Interviewer: The target is a bacterial DUF1016 N-terminal domain-containing protein, with this sequence: MKQLNKKYNDEDNMLVNDLRSIVSKARSKAFAAVNYSLVERNWRIGQRIVEEEQNGASRAEYGKHVIEVASAALTEEFGKGFSETNIRTFRKFFLIFNDLEIQQTLSAESNLPKHQTLSDESSLLPQKGQTQSAQSELRLLPWSHYERLIRVEDKKAREWYAKEAFEQGWSFRTLNRNINILYYERLLISWSI
The starting binder, a small designed protein, reads: SEEELLNRFWDLLFQVAAGAITNEEAAEQLQELQDVFAEMKDSMDEDTVEELEEISRALKGAL

Folding the sequences together gives this model.
Amino acid sequence: MKQLNKKYNDEDNMLVNDLRSIVSKARSKAFAAVNYSLVERNWRIGQRIVEEEQNGASRAEYGKHVIEVASAALTEEFGKGFSETNIRTFRKFFLIFNDLEIQQTLSAESNLPKHQTLSDESSLLPQKGQTQSAQSELRLLPWSHYERLIRVEDKKAREWYAKEAFEQGWSFRTLNRNINILYYERLLISWSI
Amino acid sequence: SEEELLNRFWDLLFQVAAGAITNEEAAEQLQELQDVFAEMKDSMDEDTVEELEEISRALKGAL
Repeated sequence: MKQLNKKYNDEDNMLVNDLRSIVSKARSKAFAAVNYSLVERNWRIGQRIVEEEQNGASRAEYGKHVIEVASAALTEEFGKGFSETNIRTFRKFFLIFNDLEIQQTLSAESNLPKHQTLSDESSLLPQKGQTQSAQSELRLLPWSHYERLIRVEDKKAREWYAKEAFEQGWSFRTLNRNINILYYERLLISWSI
Repeated sequence: SEEELLNRFWDLLFQVAAGAITNEEAAEQLQELQDVFAEMKDSMDEDTVEELEEISRALKGAL
């Protein structure tokens, strides 16, 4: 307990709660900015790997070469995080999430002004349609969630888990547990009896 | 303390998001914070562990 009750009236408690909200929103914005950059980087790397593999036609040994070159070059210049396994993960991420929703989200975020306020000056923006568009443009899960989701083989299950994780705000631990126990698949069985 | 560790992770995330720290410097700080986290993890509140793990994964991926 942070001693709010000893010296603080209702106005002081409101002030402290408002300041906590400001700090919390700033933290959320910083996480979202880092996550957006991470998701975009990994998606774009995956995109470029697939494009290069297509240039090498259907040769499997060329695809292996592309991964080896990318990993070696990126590791040398930028350090850890670009293992061959990680590059294959980025490739798979692009292939699986190469739908309109991810691409639109990444495009819309790159067009946002950098000095957009933390308080979300939406009270100064009377256009409701613009507000809903901004919400849909912020539909990115943490990168760790995408890493887990691409290991779900069934497309319908994967899409269901992704949707629920976003709508319900699942932590990585909750997402991982629900996938491991086949939560969606059990719901399908329950509906069929 | 748990609160002190959590604030250190958030502060690093702010520095990375702002471009106020090089990736090499941030990676060194992240490793130090992860070592402390590993030592404290078993005695920490579960919700705090989950929050730290999310921040740590985001930083690790970005660096």
Every verdict here on what binds comes from predicted structures; none of it has been measured. Take p.Val49Ala first. How does that swap fare?

Designer: It is predicted to bind worse, by a plain margin, so the starting design stays as the baseline. Val49 sits on the binder's third helix and only grazes the target's Arg173. Ala49 has no steady contact with the target at all. The likely reason is size: alanine is smaller and offers less surface.

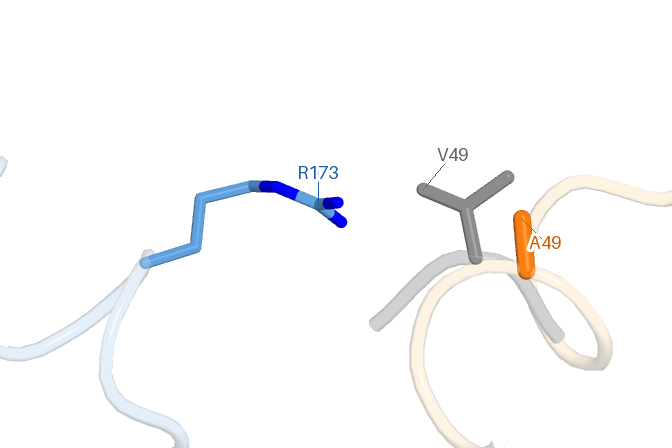
Close-up of p.Val49Ala beside the target's Arg173, with the old side chain gray, the new one orange and the target blue. Throughout, dashed lines are the polar contacts of just the one model drawn; the text counts only contacts that most of the models share.

Interviewer: Next, the binder's first helix, with p.Leu13Lys. What happens there?

Designer: This swap is expected to hurt badly, and the baseline is unchanged. Leu13 rests against the target's Phe31 and Val34, both nonpolar. With Lys13, the prediction no longer settles on a trustworthy placement of the binder, so there are no new contacts to read. Presumably a charged side chain is a poor match for such a greasy patch.

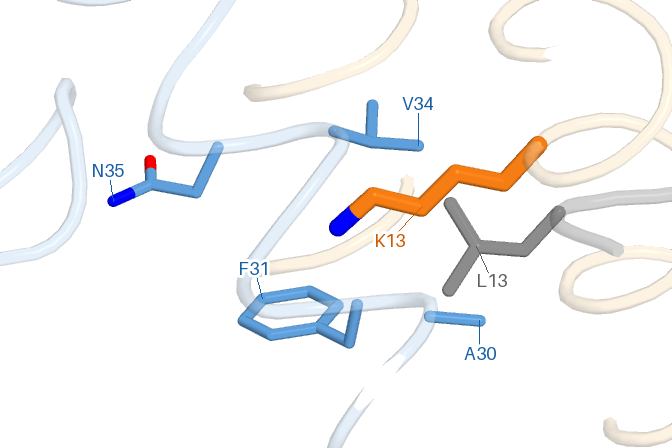
Close-up of p.Leu13Lys, with the target's Ala30, Phe31, Val34 and Asn35.

Interviewer: Back on the third helix, p.Glu54Asp keeps the charge but shortens the side chain. What does it do?

Designer: No real change is predicted, and the swap isn't carried forward. Glu54 lies against the target's Phe31, and Asp54 does the same. Since both residues are acidic and the contact survives, a neutral result seems reasonable.

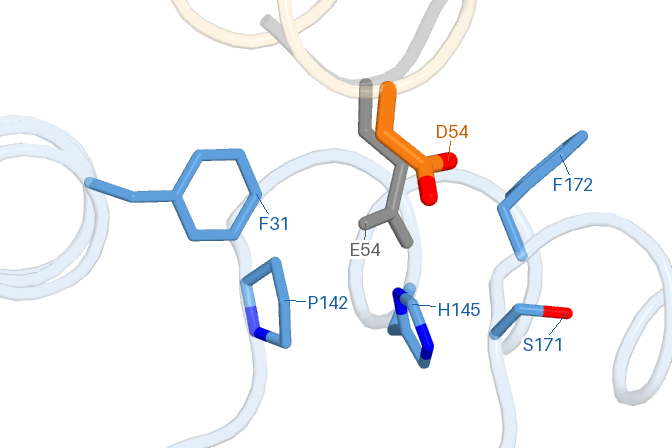
Close-up of p.Glu54Asp, with the target's Phe31, Pro142, His145, Ser171 and Phe172.

Interviewer: And p.Glu50Phe, one turn earlier on that helix?

Designer: The predicted effect is strongly negative, so the baseline holds. Glu50 touches the target's Ser171 and Arg173. Phe50 leaves the model without a dependable pose. One plausible reason is that phenylalanine gives up the negative charge that sits near the positively charged Arg173.

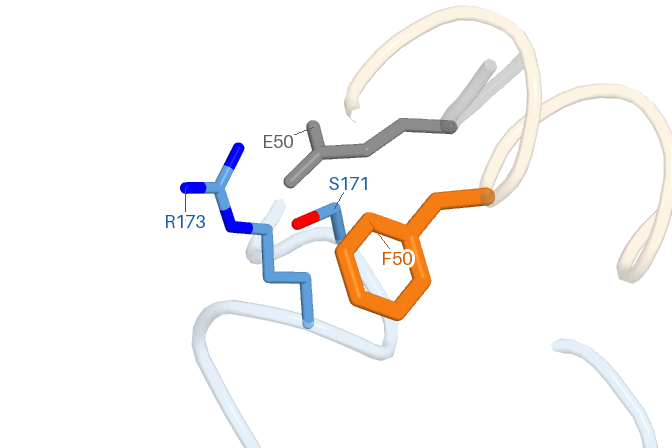
Close-up of p.Glu50Phe, with the target's Ser171 and Arg173.

Interviewer: What about p.Ala58Ile, also on the third helix?

Designer: Binding is predicted to stay about level, and Ala58 remains in the baseline. Ala58 meets only the target's Phe31, whereas Ile58 reaches Phe31, Val34, Asn35 and Leu38. Elsewhere, the binder's Glu46 gains contact with the target's Arg173. That looks like a richer interface, yet the contacts don't explain why no gain follows.

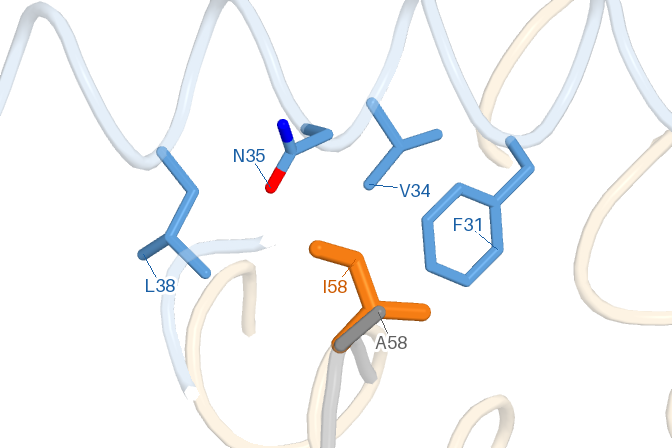
Close-up of p.Ala58Ile, with the target's Phe31, Val34, Asn35 and Leu38.

Interviewer: Near the end of the same helix comes p.Ala62Tyr. Does the bulk matter?

Designer: Not noticeably: this variant is predicted to match the baseline, which stays as it is. Ala62 brushes lightly against the target's Val34, Leu38 and Arg41. Tyr62 makes firmer contact with Val34 and Ser37. It may be that the new contact merely replaces the old ones at this edge.

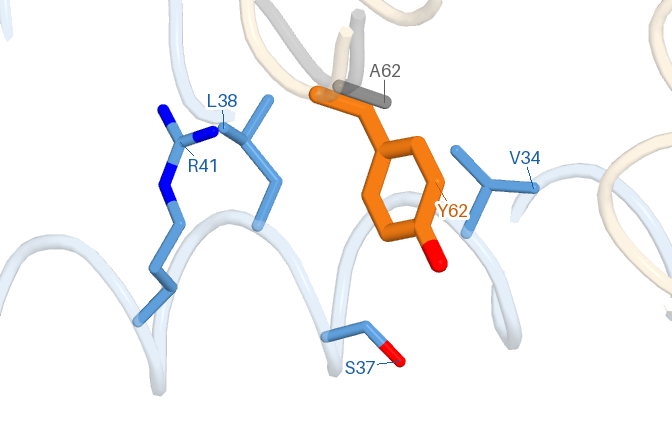
Close-up of p.Ala62Tyr, with the target's Val34, Ser37, Leu38 and Arg41.

Interviewer: Position 54 again, now with the opposite charge: p.Glu54Arg?

Designer: It is predicted to destabilize the complex severely, and Glu54 stays. The glutamate's contact with the target's Phe31 has no readable successor, because the arginine variant yields no reliable pose. Charge is the probable culprit: aspartate, also acidic, is tolerated here, while a positive side chain faces a target surface that already carries arginines.

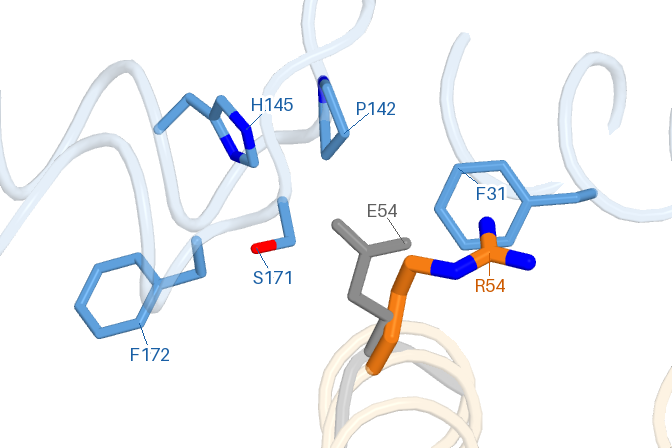
Close-up of p.Glu54Arg, with the target's Phe31, Pro142, His145, Ser171 and Phe172.

Interviewer: And p.Glu50Gln, which keeps nearly the same size but drops the charge?

Designer: Binding is predicted to be greatly impaired, so this swap is left out too. Glu50's contacts with the target's Ser171 and Arg173 give way to a model with no trustworthy placement. Glutamine is close to glutamate in size, which makes the lost negative charge near Arg173 the likeliest reason. The phenylalanine result fits the same reading.

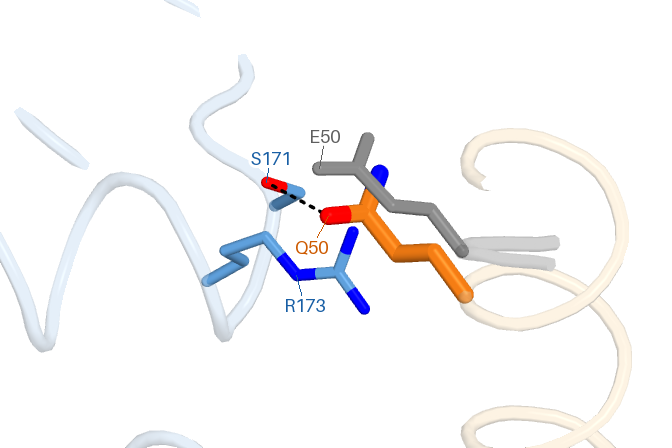
Close-up of p.Glu50Gln, with the target's Ser171 and Arg173.

Interviewer: Position 58 has another candidate, p.Ala58Leu. How does it compare?

Designer: It is predicted to bind better, a plain improvement, and Leu58 joins the baseline. Where Ala58 touches only the target's Phe31, Leu58 covers Phe31, Val34 and Asn35. Extra nonpolar surface probably helps, though that can't be the whole story: isoleucine also adds contacts here without a predicted gain, and the contacts don't show why the two differ.

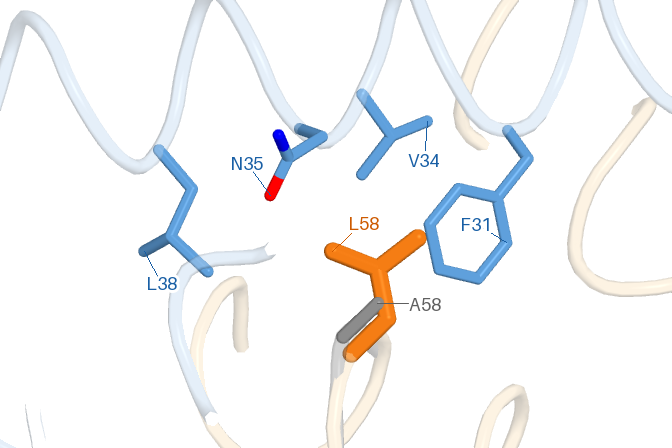
Close-up of p.Ala58Leu, with the target's Phe31, Val34, Asn35 and Leu38.

Interviewer: With Leu58 in place, what does its neighbor do as p.Arg57Val?

Designer: The prediction barely moves, and Arg57 stays in the baseline. Arg57 lies against the target's Ser144 and Phe172. Val57 keeps only a faint touch on Ser144. Perhaps valine's nonpolar character offsets the lost reach, but the contacts alone don't settle it.

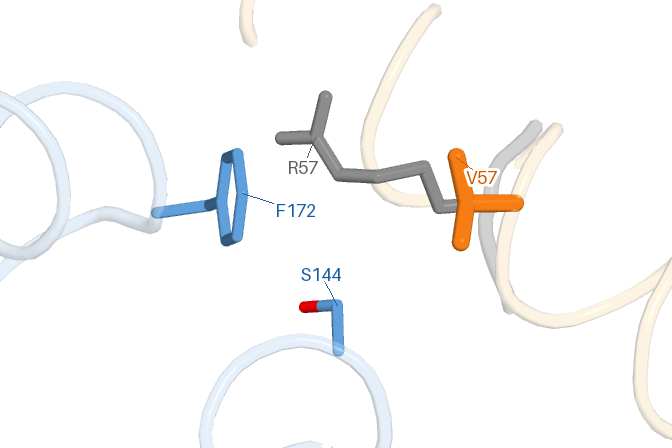
Close-up of p.Arg57Val, with the target's Ser144 and Phe172.

Interviewer: And p.Arg57Leu at the same spot?

Designer: This one is predicted to improve binding plainly, so the baseline now carries Leu57 and Leu58. Leu57 holds on to both the target's Ser144 and Phe172. Around it, the binder's Glu54 picks up contact with Ser171, while the binder's Lys41 comes near the target's Arg173, a pairing of like charges that should not help. A nonpolar side chain long enough to stay on Phe172 is the likely advantage over both arginine and valine.

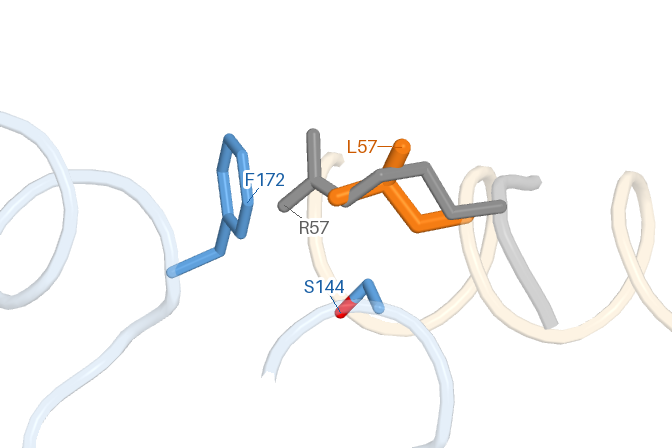
Close-up of p.Arg57Leu, with the target's Ser144 and Phe172.

Interviewer: Now p.Glu54Asp returns, on this newer baseline. Same swap, different surroundings: what is predicted?

Designer: It is expected to help, by a plain margin, and Asp54 is carried forward. In this baseline Glu54 touches the target's Phe31 and Ser171, and its side chain hydrogen-bonds to the backbone of Phe172. Asp54 keeps the hydrogen bond and the Ser171 contact but lets go of Phe31. Nothing in that list accounts for a gain. On the starting design the same swap is neutral, so its benefit seems to depend on the surroundings.

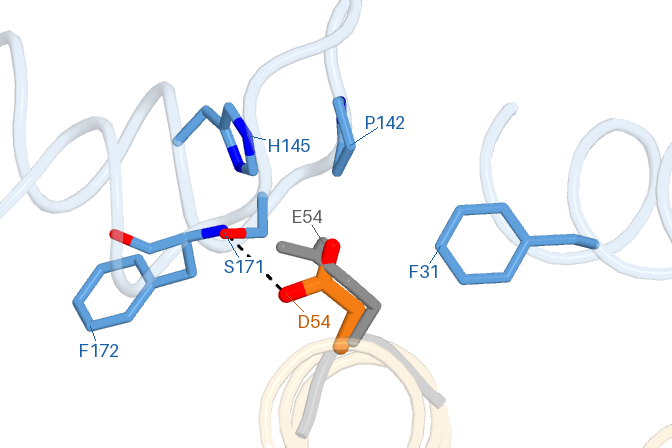
Close-up of p.Glu54Asp on the newer baseline, with the target's Phe31, Pro142, His145, Ser171 and Phe172.

Interviewer: Over to the first helix: p.Phe14Gln?

Designer: Little difference is predicted, and Phe14 remains. The phenylalanine lies on the target's Ala26, Arg27 and Ala30, while Gln14 keeps only Ala30. Contact is lost without a predicted penalty, which suggests that this position doesn't strictly need an aromatic ring.

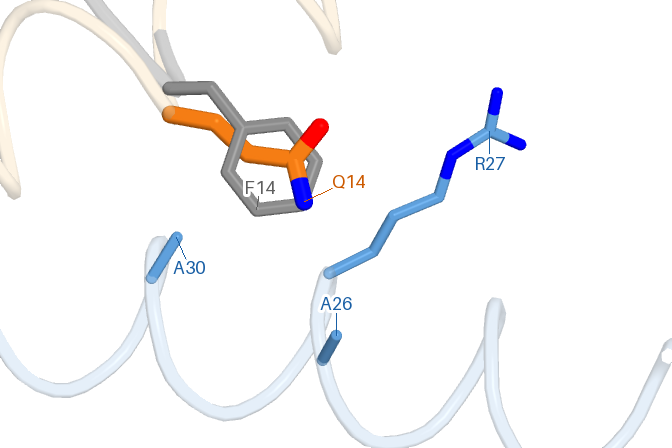
Close-up of p.Phe14Gln, with the target's Ala26, Arg27 and Ala30.

Interviewer: And p.Glu53Asn, on the third helix?

Designer: The complex is predicted to be far less stable, so Glu53 stays in the baseline. Glu53 forms a salt bridge with the target's Arg173. Asn53, which has no charge, can't, and it only skims Phe172. The binder's Ala17 also loses its contact with the target's Ala30, and Lys41 no longer sits near Arg173. Losing the salt bridge is the most likely cause.

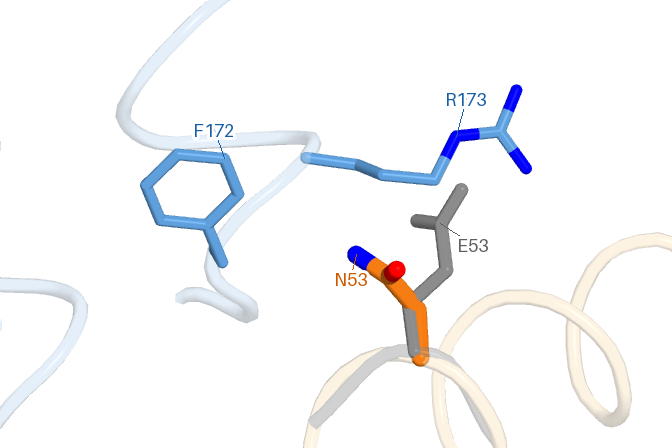
Close-up of p.Glu53Asn, with the target's Phe172 and Arg173.

Interviewer: Then p.Trp10Asp, which puts an acid near the target's Arg27?

Designer: It is predicted to bind worse, plainly so, and Trp10 is kept. Trp10 covers the target's Arg27 and Phe31. Asp10 does make a salt bridge with Arg27, and the binder's Glu51 adds another. Leu13 gains Ala30 but loses Val34, Val16 gains Val34, and Asn7 gives up its hydrogen bond to Arg27. The new charge pairs apparently don't make up for the broad aromatic surface lost from Phe31.

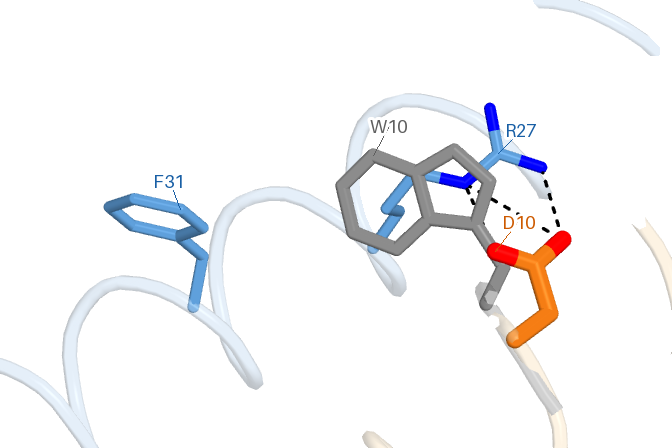
Close-up of p.Trp10Asp, with the target's Arg27 and Phe31.

Interviewer: So which design stands at the end, and how far is it from the start?

Designer: The best is the baseline carrying p.Glu54Asp + p.Arg57Leu + p.Ala58Leu. It is predicted to bind far better than the starting design, and its modelled interface is a confident one.
The final sequence: SEEELLNRFWDLLFQVAAGAITNEEAAEQLQELQDVFAEMKDSMDEDTVEELEDISLLLKGAL

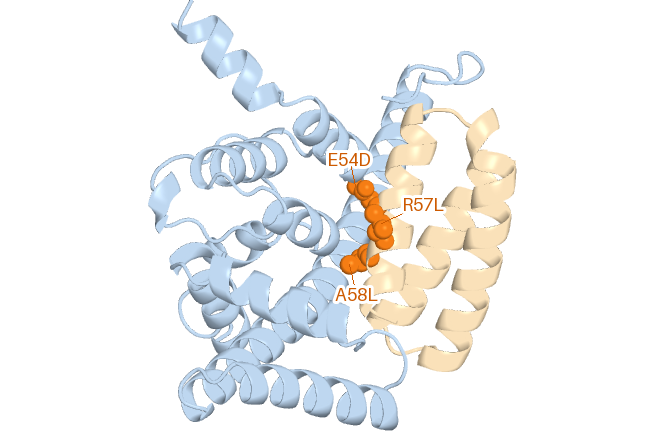
The whole final complex, with the target pale blue, the binder pale orange, and the side chains that differ from the start as orange spheres.

Interviewer: What does this target want from a binder?

Designer: The predictions favor two kinds of surface. Against the target's Phe31 and Val34, they favor nonpolar side chains: tryptophan at 10, leucine at 13 and leucine at 58. Lysine at 13 and aspartate at 10 are both predicted to hurt. Leucine at 57 suits Ser144 and Phe172. Shape matters too, since valine at 57 and isoleucine at 58 bring no predicted gain.

Near the target's Arg173, the predictions favor acids. Glu50 and Glu53 look essential, as every uncharged replacement tried there is costly. Position 54 also wants an acid: arginine is strongly disfavored, and aspartate helps only in the variant that already has both leucines, for reasons the contacts leave open. Val49 is worth keeping, while 14 and 62 tolerate the one swap tried at each.

What to avoid, then, is charge against the greasy patch, and the loss of negative charge beside Arg173. A longer contact list is not a dependable guide by itself, as Ile58 shows.